# Design review: a minibinder for a halobacterial winged helix-turn-helix protein

The starting design was a helical minibinder of 89 residues, which set its third and fourth helices and their connecting loop against a winged helix-turn-helix DNA-binding protein from Halobacteria.

Target sequence, possibly a single domain of the protein: MRHSGTWMTVWDDRILEYIREKEGAAVGEISDSEGVRVSQPTVSRRCQKLAEHGLLTPLGNGVYVITDEGIAYLDEEYDAEAGAYMNAGEQNGPTASGQEKTNG

Starting design: SEEEAKKKIVDFLNSLSDEELEALIELLKEARKKGEFKSLKRVIRLMELVKATPRKERPEIIKEIAKQFVKLFKKNPKLREFLEKIMSQ

Structure prediction before any mutation:
């Protein structure tokens, strides 16, 4: 399950997926795609919001590319609400329970 | 230096006429089809987006292309030679 933020809408995932697949896109192209069924002004606003949260990089003229954080979000490795990678808390994984055997 | 390499590529791309940009895109597509530079997908895509963008609004896309080229040079010295030959004309 992706770790979405309360600031996100249902179309944000579709937008990120499109841009990841295409290796970059303009908002007009995104709004014309089969998977994103919202107007170009709405796509533009969502891309700006995604960029504010570090999931896209704006390149001008409505063109965006996905960031490492955006890819990690899609891959369930980044918490979009917290604005942090999920593995930041995993340093205590198997060792935190005290069930680990160590010979070190 | 990487910053010097990025600046040279940025200056080169900014200097291209629309016809020269189109020719460069086609050259890169041909090289990718031959399998020589399979990692060029994003660069080619960004260059197509530059072509579709008014000149005043191209700078950030061009900077991203330059970053991508510098990353690729580390993995592919032949790509570096290829681009440097093109830039020297």
């Amino acid at each position: 399950m992706r770790h979405s933020g309360t600031w996100m809408t249902v179309w944000d995932d579709r937008i990120l997926e499109y841009i990841r697949e295409k290796e970059g896109a303009a908002v007009g192209e995104i709004s014309d795609s089969e998977g994103v069924r919202v107007s170009q002004p709405t796509v533009s606003r969502r891309c700006q919001k995604l960029a504010e949260h570090g999931l896209l990089t704006p390149l001008g003229n409505g063109v965006y590319v996905i960031t490492d954080e955006g890819i990690a979000y899609l891959d369930e490795e980044y918490d979009a609400e917290a604005g942090a990678y999920m593995n930041a808390g995993e340093q205590n994984g198997p060792t935190a329970s005290g069930q680990e055997k160590t010979n070190g | 230096s990487e910053e010097e390499a990025k600046k040279k590529i940025v200056d080169f791309l900014n200097s291209l006429s629309d016809e020269e940009l189109e020719a460069l895109i086609e050259l890169l597509k041909e090289a990718r089809k031959k399998g020589e530079f399979k990692s060029l997908k994003r660069v080619i895509r960004l260059m197509e987006l530059v072509k579709a963008t008014p000149r005043k609004e191209r700078p950030e896309i061009i900077k991203e292309i330059a970053k991508q080229f510098v990353k690729l040079f580390k993995k592919n010295p032949k790509l570096r030679e290829f681009l440097e030959k093109i830039m020297s004309q």

All structures and outcomes described here were computed, and none was verified by measurement.

On binder helix 3, Lys41, Arg42, Arg45 and Leu49 lay along the target loop containing Glu23 and Gly24. On helix 4, Glu60, Ile61 and Glu64 gathered around Leu59 in a target strand. Between the helices, binder Glu57 met Asn61 in another target loop. Each candidate was made from the best design so far.

## 1. R42H, L46Y, A52V and I61V

Binder Arg42 had touched target Glu23 and Val65 and hydrogen-bonded to the Ile66 backbone. Binder Leu46 and Ala52, also on helix 3, had only grazed the target, while Ile61 had rested on target Leu59. The predicted binding call for these swaps was a loss, and the starting design stayed.

The candidate could not be placed reliably on the target. Losing the arginine's hydrogen bond may have contributed, but no swap could be singled out.

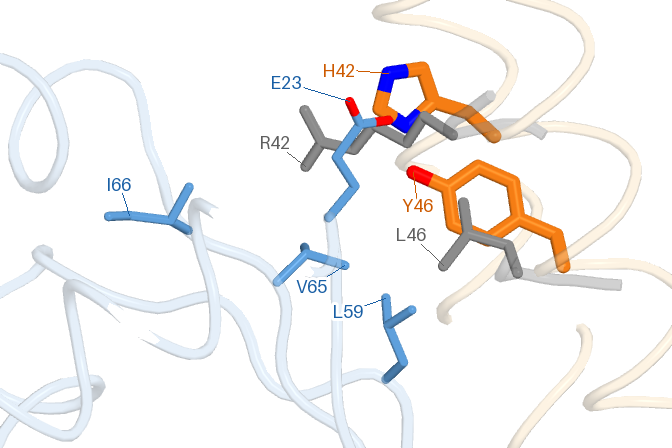
R42H and L46Y, with old side chains in gray, new ones in orange, and target Glu23, Leu59, Val65 and Ile66 in blue. In every panel, a dashed line is a polar contact in that particular model; the text follows the consensus of the predictions, so the two can differ.

## 2. K41H, R45P, E57D and I61K

Binder Arg45 had formed a salt bridge with target Glu29 and a hydrogen bond to the Gly24 backbone. Binder Lys41, Glu57 and Ile61 had touched target Glu23, Asn61 and Leu59, respectively. This mutant was expected to bind less avidly than the starting design and was dropped.

No dependable bound arrangement emerged. Proline tends to break helices, and lysine is a poor partner for leucine, so either could have hurt.

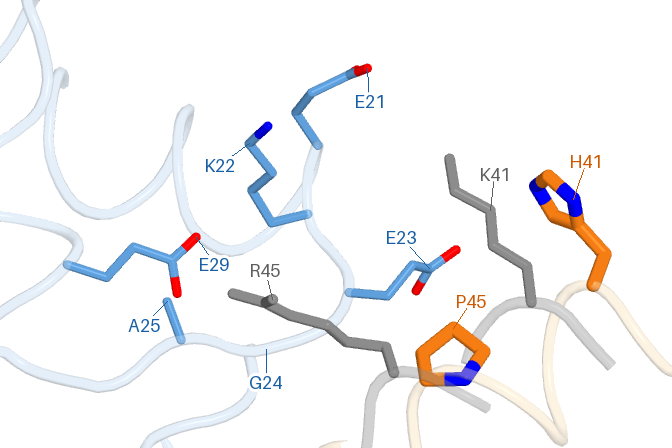
R45P and K41H laid onto the earlier pose, beside target Glu21, Glu23, Gly24 and Glu29.

## 3. I61F

On helix 4, binder Ile61 had contacted only target Leu59. With phenylalanine there, the binder was predicted to be tighter, and it became the best design so far.

The ring kept target Leu59 and reached Gly60 and Val63. Binder Leu49 also gained target Val63, while binder Glu60 left Leu59. A broad, flat side chain probably covered this nonpolar strand surface more fully.

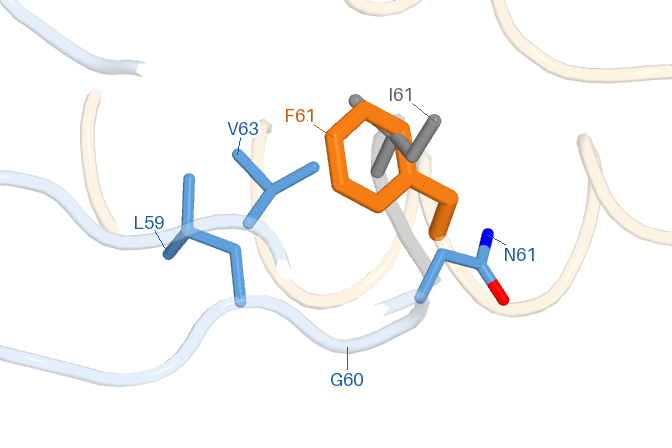
I61F beside target Leu59, Gly60, Asn61 and Val63, with the old binder laid onto the new pose.

## 4. F61V

Valine replaced the binder ring that had spanned target Leu59, Gly60 and Val63. The result was modelled as a far looser binder than the best design so far, and Phe61 stayed.

Its position on the target was uncertain. Valine is hydrophobic but smaller even than the original isoleucine, and it probably could not reach across the patch.

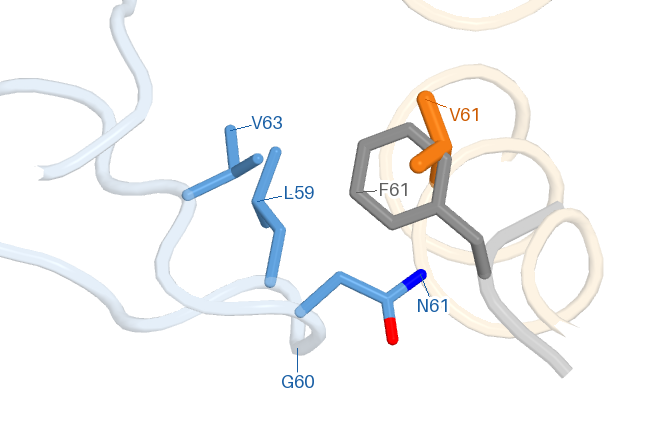
F61V laid onto the earlier pose, near target Leu59, Gly60 and Val63.

## 5. R45Q

Binder Arg45, on helix 3, had hydrogen-bonded to the backbone of target Lys22 and Gly24 and paired with Glu29. The computed call for R45Q was a large loss of binding, so arginine was retained.

No trustworthy complex was obtained. Glutamine can donate hydrogen bonds, but it is shorter and neutral, which suggests that the site needed arginine's reach, its charge or both.

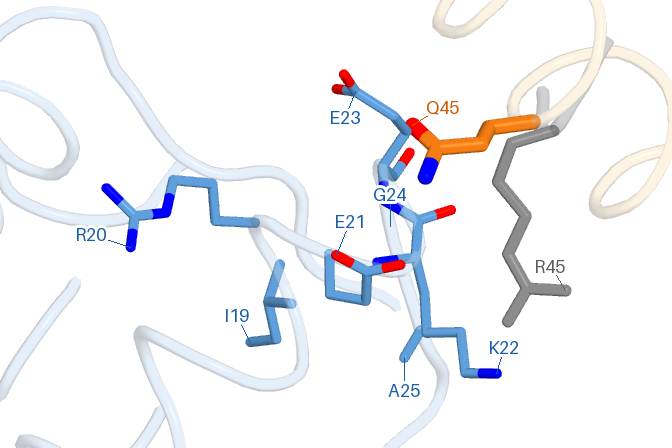
R45Q laid onto the earlier pose, along target residues Ile19 to Ala25.

## 6. T53K

Thr53, in the binder's connecting loop, had only brushed target Asn61. The T53K mutant was expected to bind far less avidly than the best design so far and was set aside.

It had no reliable placement, and the faint original contact did not explain so large an effect. A long, positive side chain may have been hard to accommodate here.

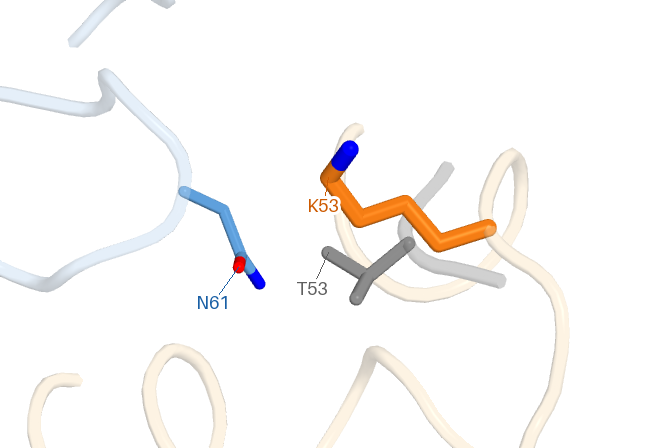
T53K laid onto the earlier pose, near target Asn61.

## 7. R42P, R45D, L49F and F61V

Binder Arg42 and Arg45 had formed salt bridges with target Glu23 and Glu29, respectively. Binder Leu49 had touched target Gly24 and Val63, and binder Phe61 had covered the strand patch. The candidate was predicted to be much looser and was discarded.

Its contacts could not be assigned. F61V had already been damaging alone, and a proline in helix 3 and an aspartate facing an acidic surface were further plausible liabilities.

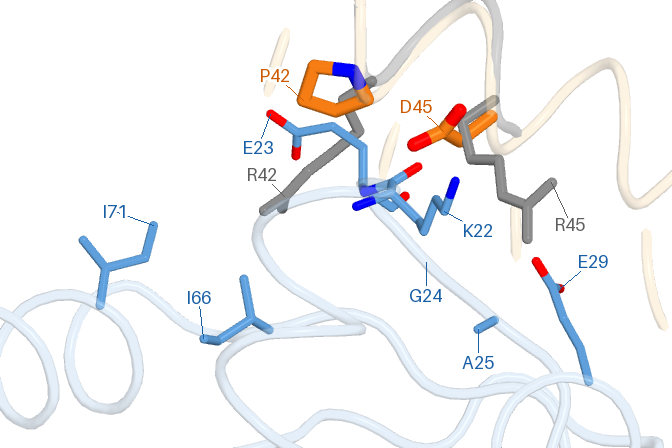
R45D and R42P laid onto the earlier pose, near target Glu23, Gly24, Glu29 and Ile66.

## 8. E57W

Tryptophan replaced binder Glu57, the loop residue that had leaned on target Asn61. This gave a looser predicted binder than the best design so far, and Glu57 stayed.

Trp57 touched target Gly60 and Asn61, and binder Lys71 gained a salt bridge with target Asp68. Meanwhile, binder Leu49 lost target Val63 and binder Phe61 lost target Gly60. The bulky ring may have suited the polar asparagine poorly, though the contacts gave no clear explanation.

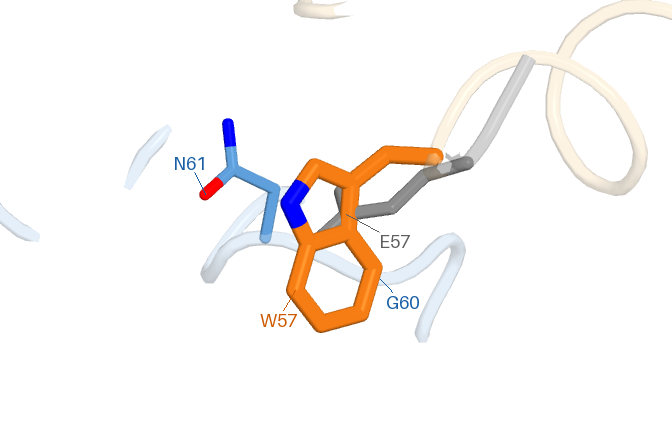
E57W beside target Gly60 and Asn61, with the old binder laid onto the new pose.

## 9. T53R

Binder Thr53, with its glancing contact to target Asn61, was swapped for arginine. The predicted call was a large loss of binding, and the swap was not kept.

As with lysine, no convincing bound position was found. Together, these candidates suggested that this loop position disfavored long, positively charged side chains.

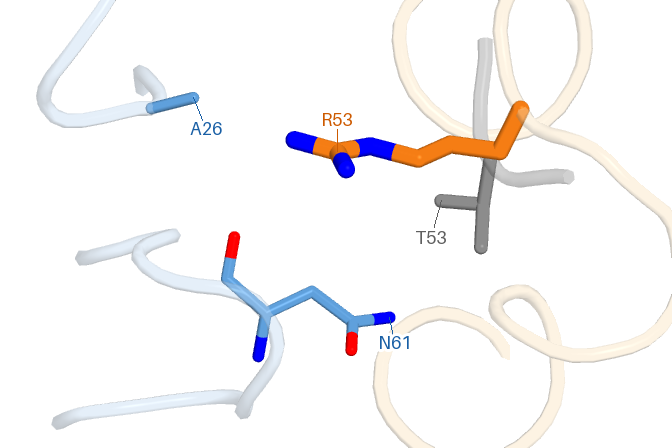
T53R laid onto the earlier pose, near target Ala26 and Asn61.

## 10. F61Y

This swap added a hydroxyl to the binder ring lying on target Leu59, Gly60 and Val63. The mutant was expected to bind far less avidly, so Phe61 remained.

The complex was too uncertain to interpret. The hydroxyl may have crowded the site or been buried without a hydrogen-bond partner. An aromatic ring alone was apparently not enough.

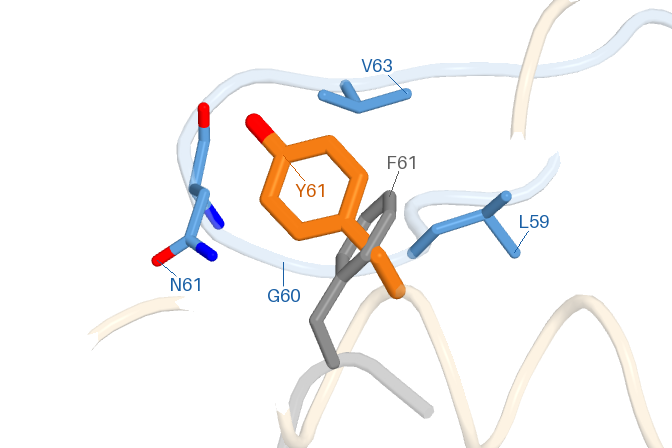
F61Y laid onto the earlier pose, near target Leu59, Gly60 and Val63.

## 11. K41R, T53Q, E57D and P59G

Binder Lys41 had touched target Glu23 and held Glu21 through a salt bridge and a backbone hydrogen bond. Binder Thr53 and Glu57 had lain by target Asn61, while Pro59 on binder helix 4 had no lasting contact. The candidate was predicted to be tighter, and all four swaps were carried forward.

Arg41 kept the backbone bond and moved its salt bridge to target Glu23. Gln53 and Asp57 both hydrogen-bonded to target Asn61. On helix 4, binder Glu60, Glu64 and Lys71 gained target Leu59, Val65 and Asp68, respectively.

Better polar pairing was a plausible reason, although no swap was isolated. The contacts lost with E57W were lost here too, so their loss alone was unlikely to explain that earlier result.

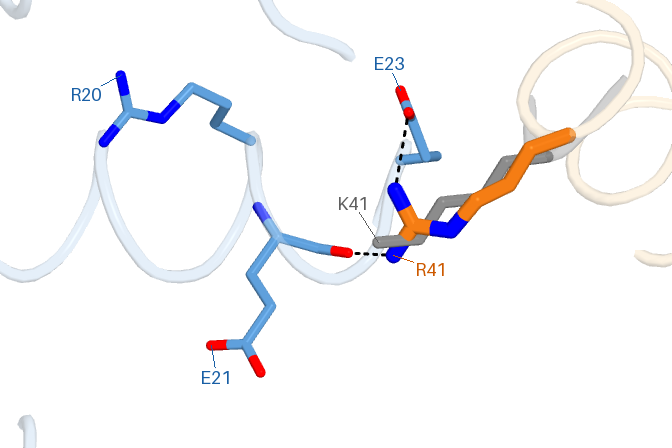
K41R beside target Arg20, Glu21 and Glu23.

## 12. L46I and I62F

Binder Leu46 on helix 3 had skimmed target Glu23, Leu59 and Val65, and binder Ile62 on helix 4 had made no consistent contact. Together the swaps gave a tighter modelled binder, which became the best design so far.

Ile46 settled against target Val65, and binder Arg42 gained contact with target Ile66. Phe62 stayed off the interface. Isoleucine's branching may have fitted the strand better, or phenylalanine may have improved the binder's own packing.

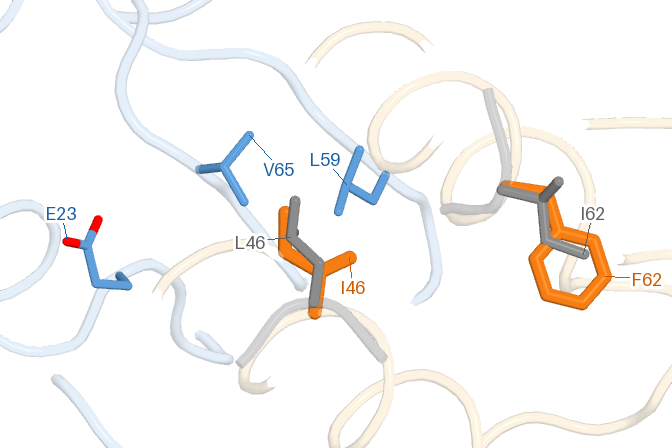
L46I and I62F, shown with target Glu23, Leu59 and Val65.

## 13. L49Q

Binder Leu49 on helix 3 had rested against target Gly24. The computed binding call for L49Q was a large loss, and leucine was kept.

Gln49 touched target Val63 instead, and binder Arg42 lost its packing against target Ile66. A polar amide probably paid a price for shedding water beside valine, whose side chain offers no hydrogen bond in return.

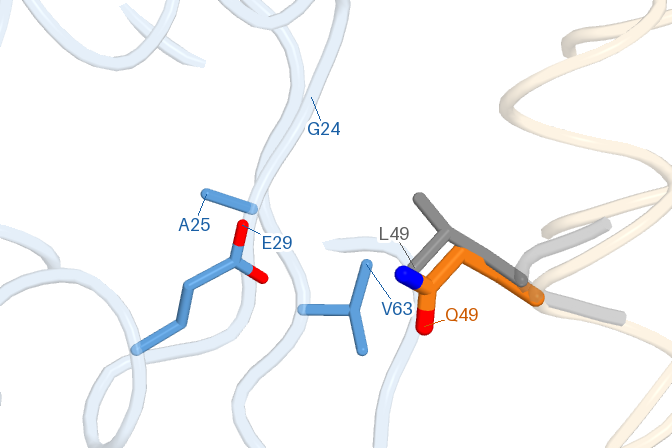
L49Q beside target Gly24, Ala25, Glu29 and Val63.

## 14. V50A

Binder Val50 on helix 3 had no persistent contact with the target. The V50A mutant was expected to bind more avidly than the best design so far and was carried forward.

Ala50 made no steady contact either, so the interface did not explain the gain. Alanine favors helices more than valine does and may have stabilized helix 3.

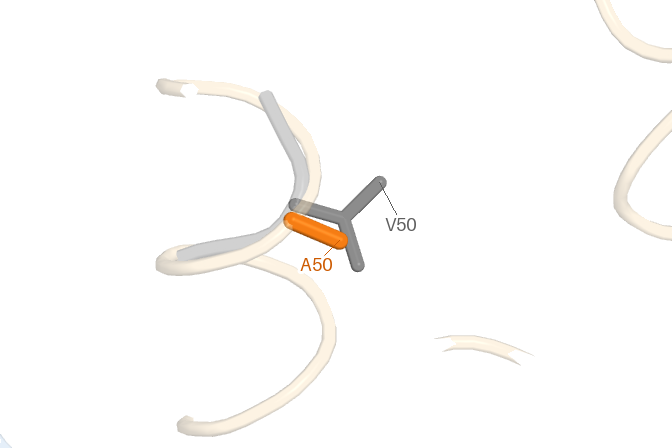
V50A, with no target residue close enough to be drawn.

## 15. K7Q and K51H

Neither binder Lys7 on helix 1 nor Lys51 on helix 3 had steadily engaged the target. Predicted binding was about on par with the best design so far, and the swaps were not adopted.

Both new side chains also stayed off the interface, consistent with the lack of a clear effect.

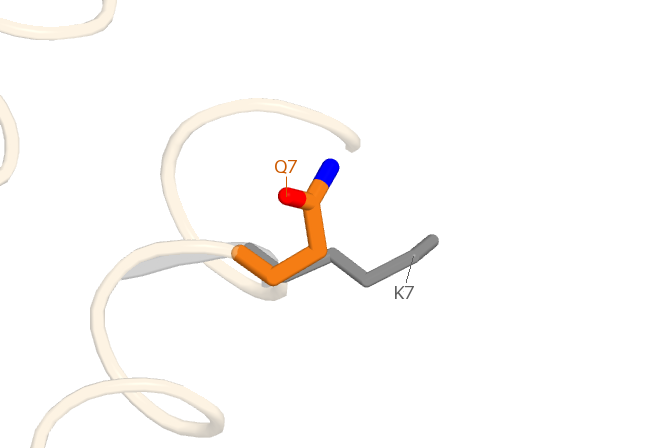
K7Q, with no target residue near enough to appear.

## 16. Q53T and F61I

These swaps restored starting residues. Binder Gln53 had hydrogen-bonded to target Asn61, and binder Phe61 had covered target Leu59 and Val63. The result was a far looser predicted binder, and neither reversion was kept.

Thr53 touched target Asn61 without the hydrogen bond, and Ile61 reached only target Leu59. This agreed with the earlier advantage of phenylalanine, but left the contribution of Gln53 unresolved.

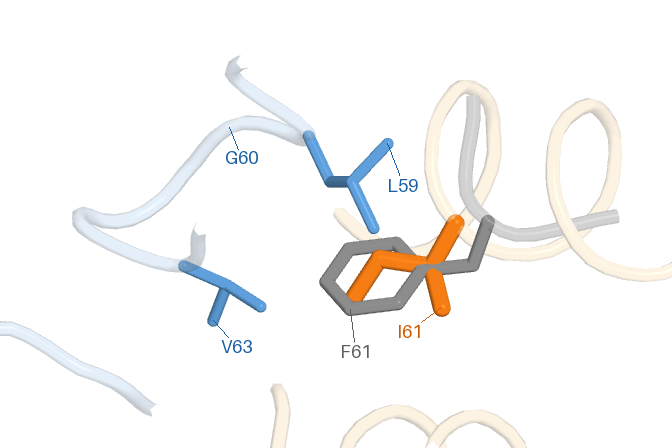
F61I beside target Leu59, Gly60 and Val63.

## 17. R45Y, I46L, Q53L and E64V

Binder Arg45 had held target Glu29 and the nearby loop backbone, and binder Gln53 had bonded to target Asn61. Binder Ile46 and Glu64 had both touched target Val65, the latter also Leu59. The predicted call was a large loss of binding, and the candidate was dropped.

It could not be positioned with any certainty. Given R45Q, removing the arginine may have been enough, though the other swaps could have contributed.

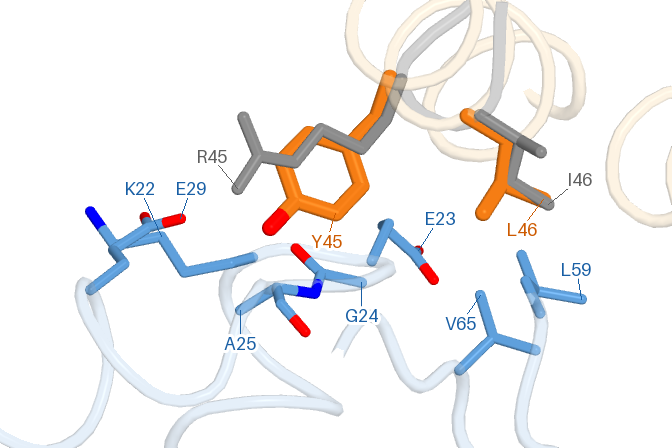
R45Y and I46L laid onto the earlier pose, near target Lys22, Gly24, Glu29 and Val65.

## 18. D57N

Binder Asp57 had lain against target Asn61 and hydrogen-bonded to it. Its neutral counterpart, asparagine, was expected to make the design bind far less avidly, so aspartate stayed.

Asn57 made only faint contact with target Asn61. Because the side chains are nearly the same size, the likely difference was the charged carboxylate, a stronger hydrogen-bond acceptor than an amide.

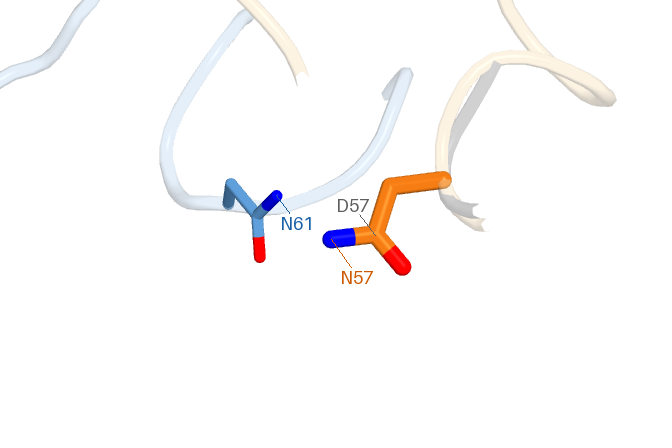
D57N beside target Asn61, with the old binder laid onto the new pose.

## 19. E60L and K63E

On helix 4, binder Glu60 had touched target Leu59, while binder Lys63 had no regular partner on the target. Computed binding was roughly level with the best design so far, which remained unchanged.

Leu60 kept the contact, and Glu63 gained none. The carbon portion of glutamate may already have supplied all the packing useful there.

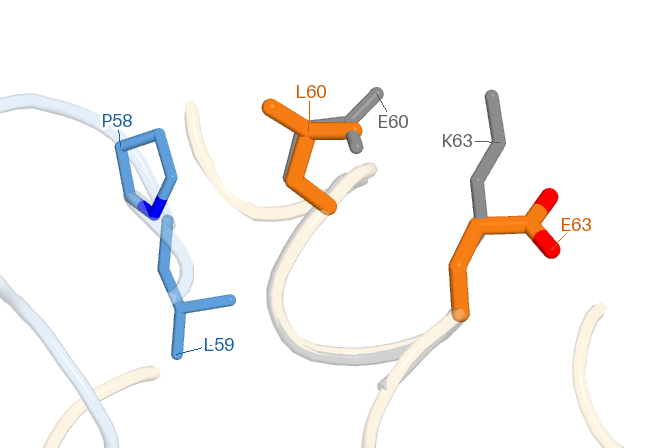
E60L and K63E near target Pro58 and Leu59.

## The best design and what the target wants

The best design overall was candidate 14: SEEEAKKKIVDFLNSLSDEELEALIELLKEARKKGEFKSLRRVIRIMELAKAQPRKDRGEFFKEIAKQFVKLFKKNPKLREFLEKIMSQ

It carried K41R, L46I, V50A, T53Q, E57D, P59G, I61F and I62F. It was predicted to bind far better than the start, and its interface was modelled with confidence.

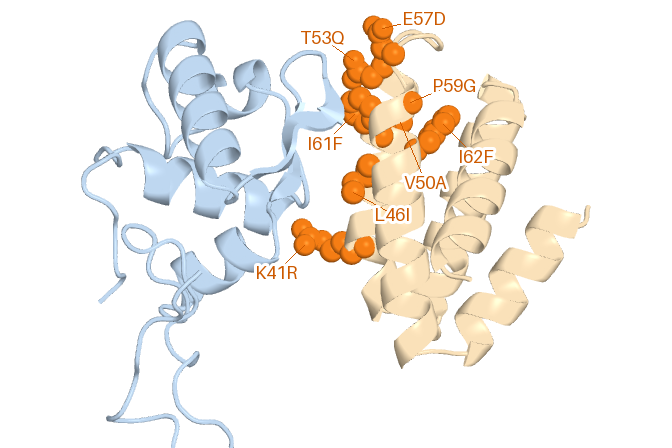
The whole final complex, with the target in pale blue, the binder in pale orange and side chains that differ from the start as orange spheres.

Along the target's acidic loop, the predictions favored arginines on binder helix 3. Arg45 had the clearest support, pairing with target Glu29 and bonding to the backbone of Lys22 and Gly24. Binder Arg41 and Arg42 both paired with target Glu23 and bonded to the backbone of Glu21 and Ile66, respectively.

Over the target's strands, they favored closely fitting nonpolar side chains: binder Phe61 on target Leu59 and Val63, binder Leu49 on target Gly24 and Val63, and, less certainly, binder Ile46 on target Val65. At target Asn61, they favored hydrogen bonds from binder Asp57 and probably Gln53. Binder Glu60, Glu64 and Lys71 completed the interface but were never tested alone, and Ala50 was preferred to valine despite lying outside it.

The predictions argued against replacing binder Arg45, neutralizing Asp57, making Leu49 polar, or putting lysine or arginine at position 53. At binder position 61, they favored phenylalanine over both smaller aliphatic side chains and tyrosine.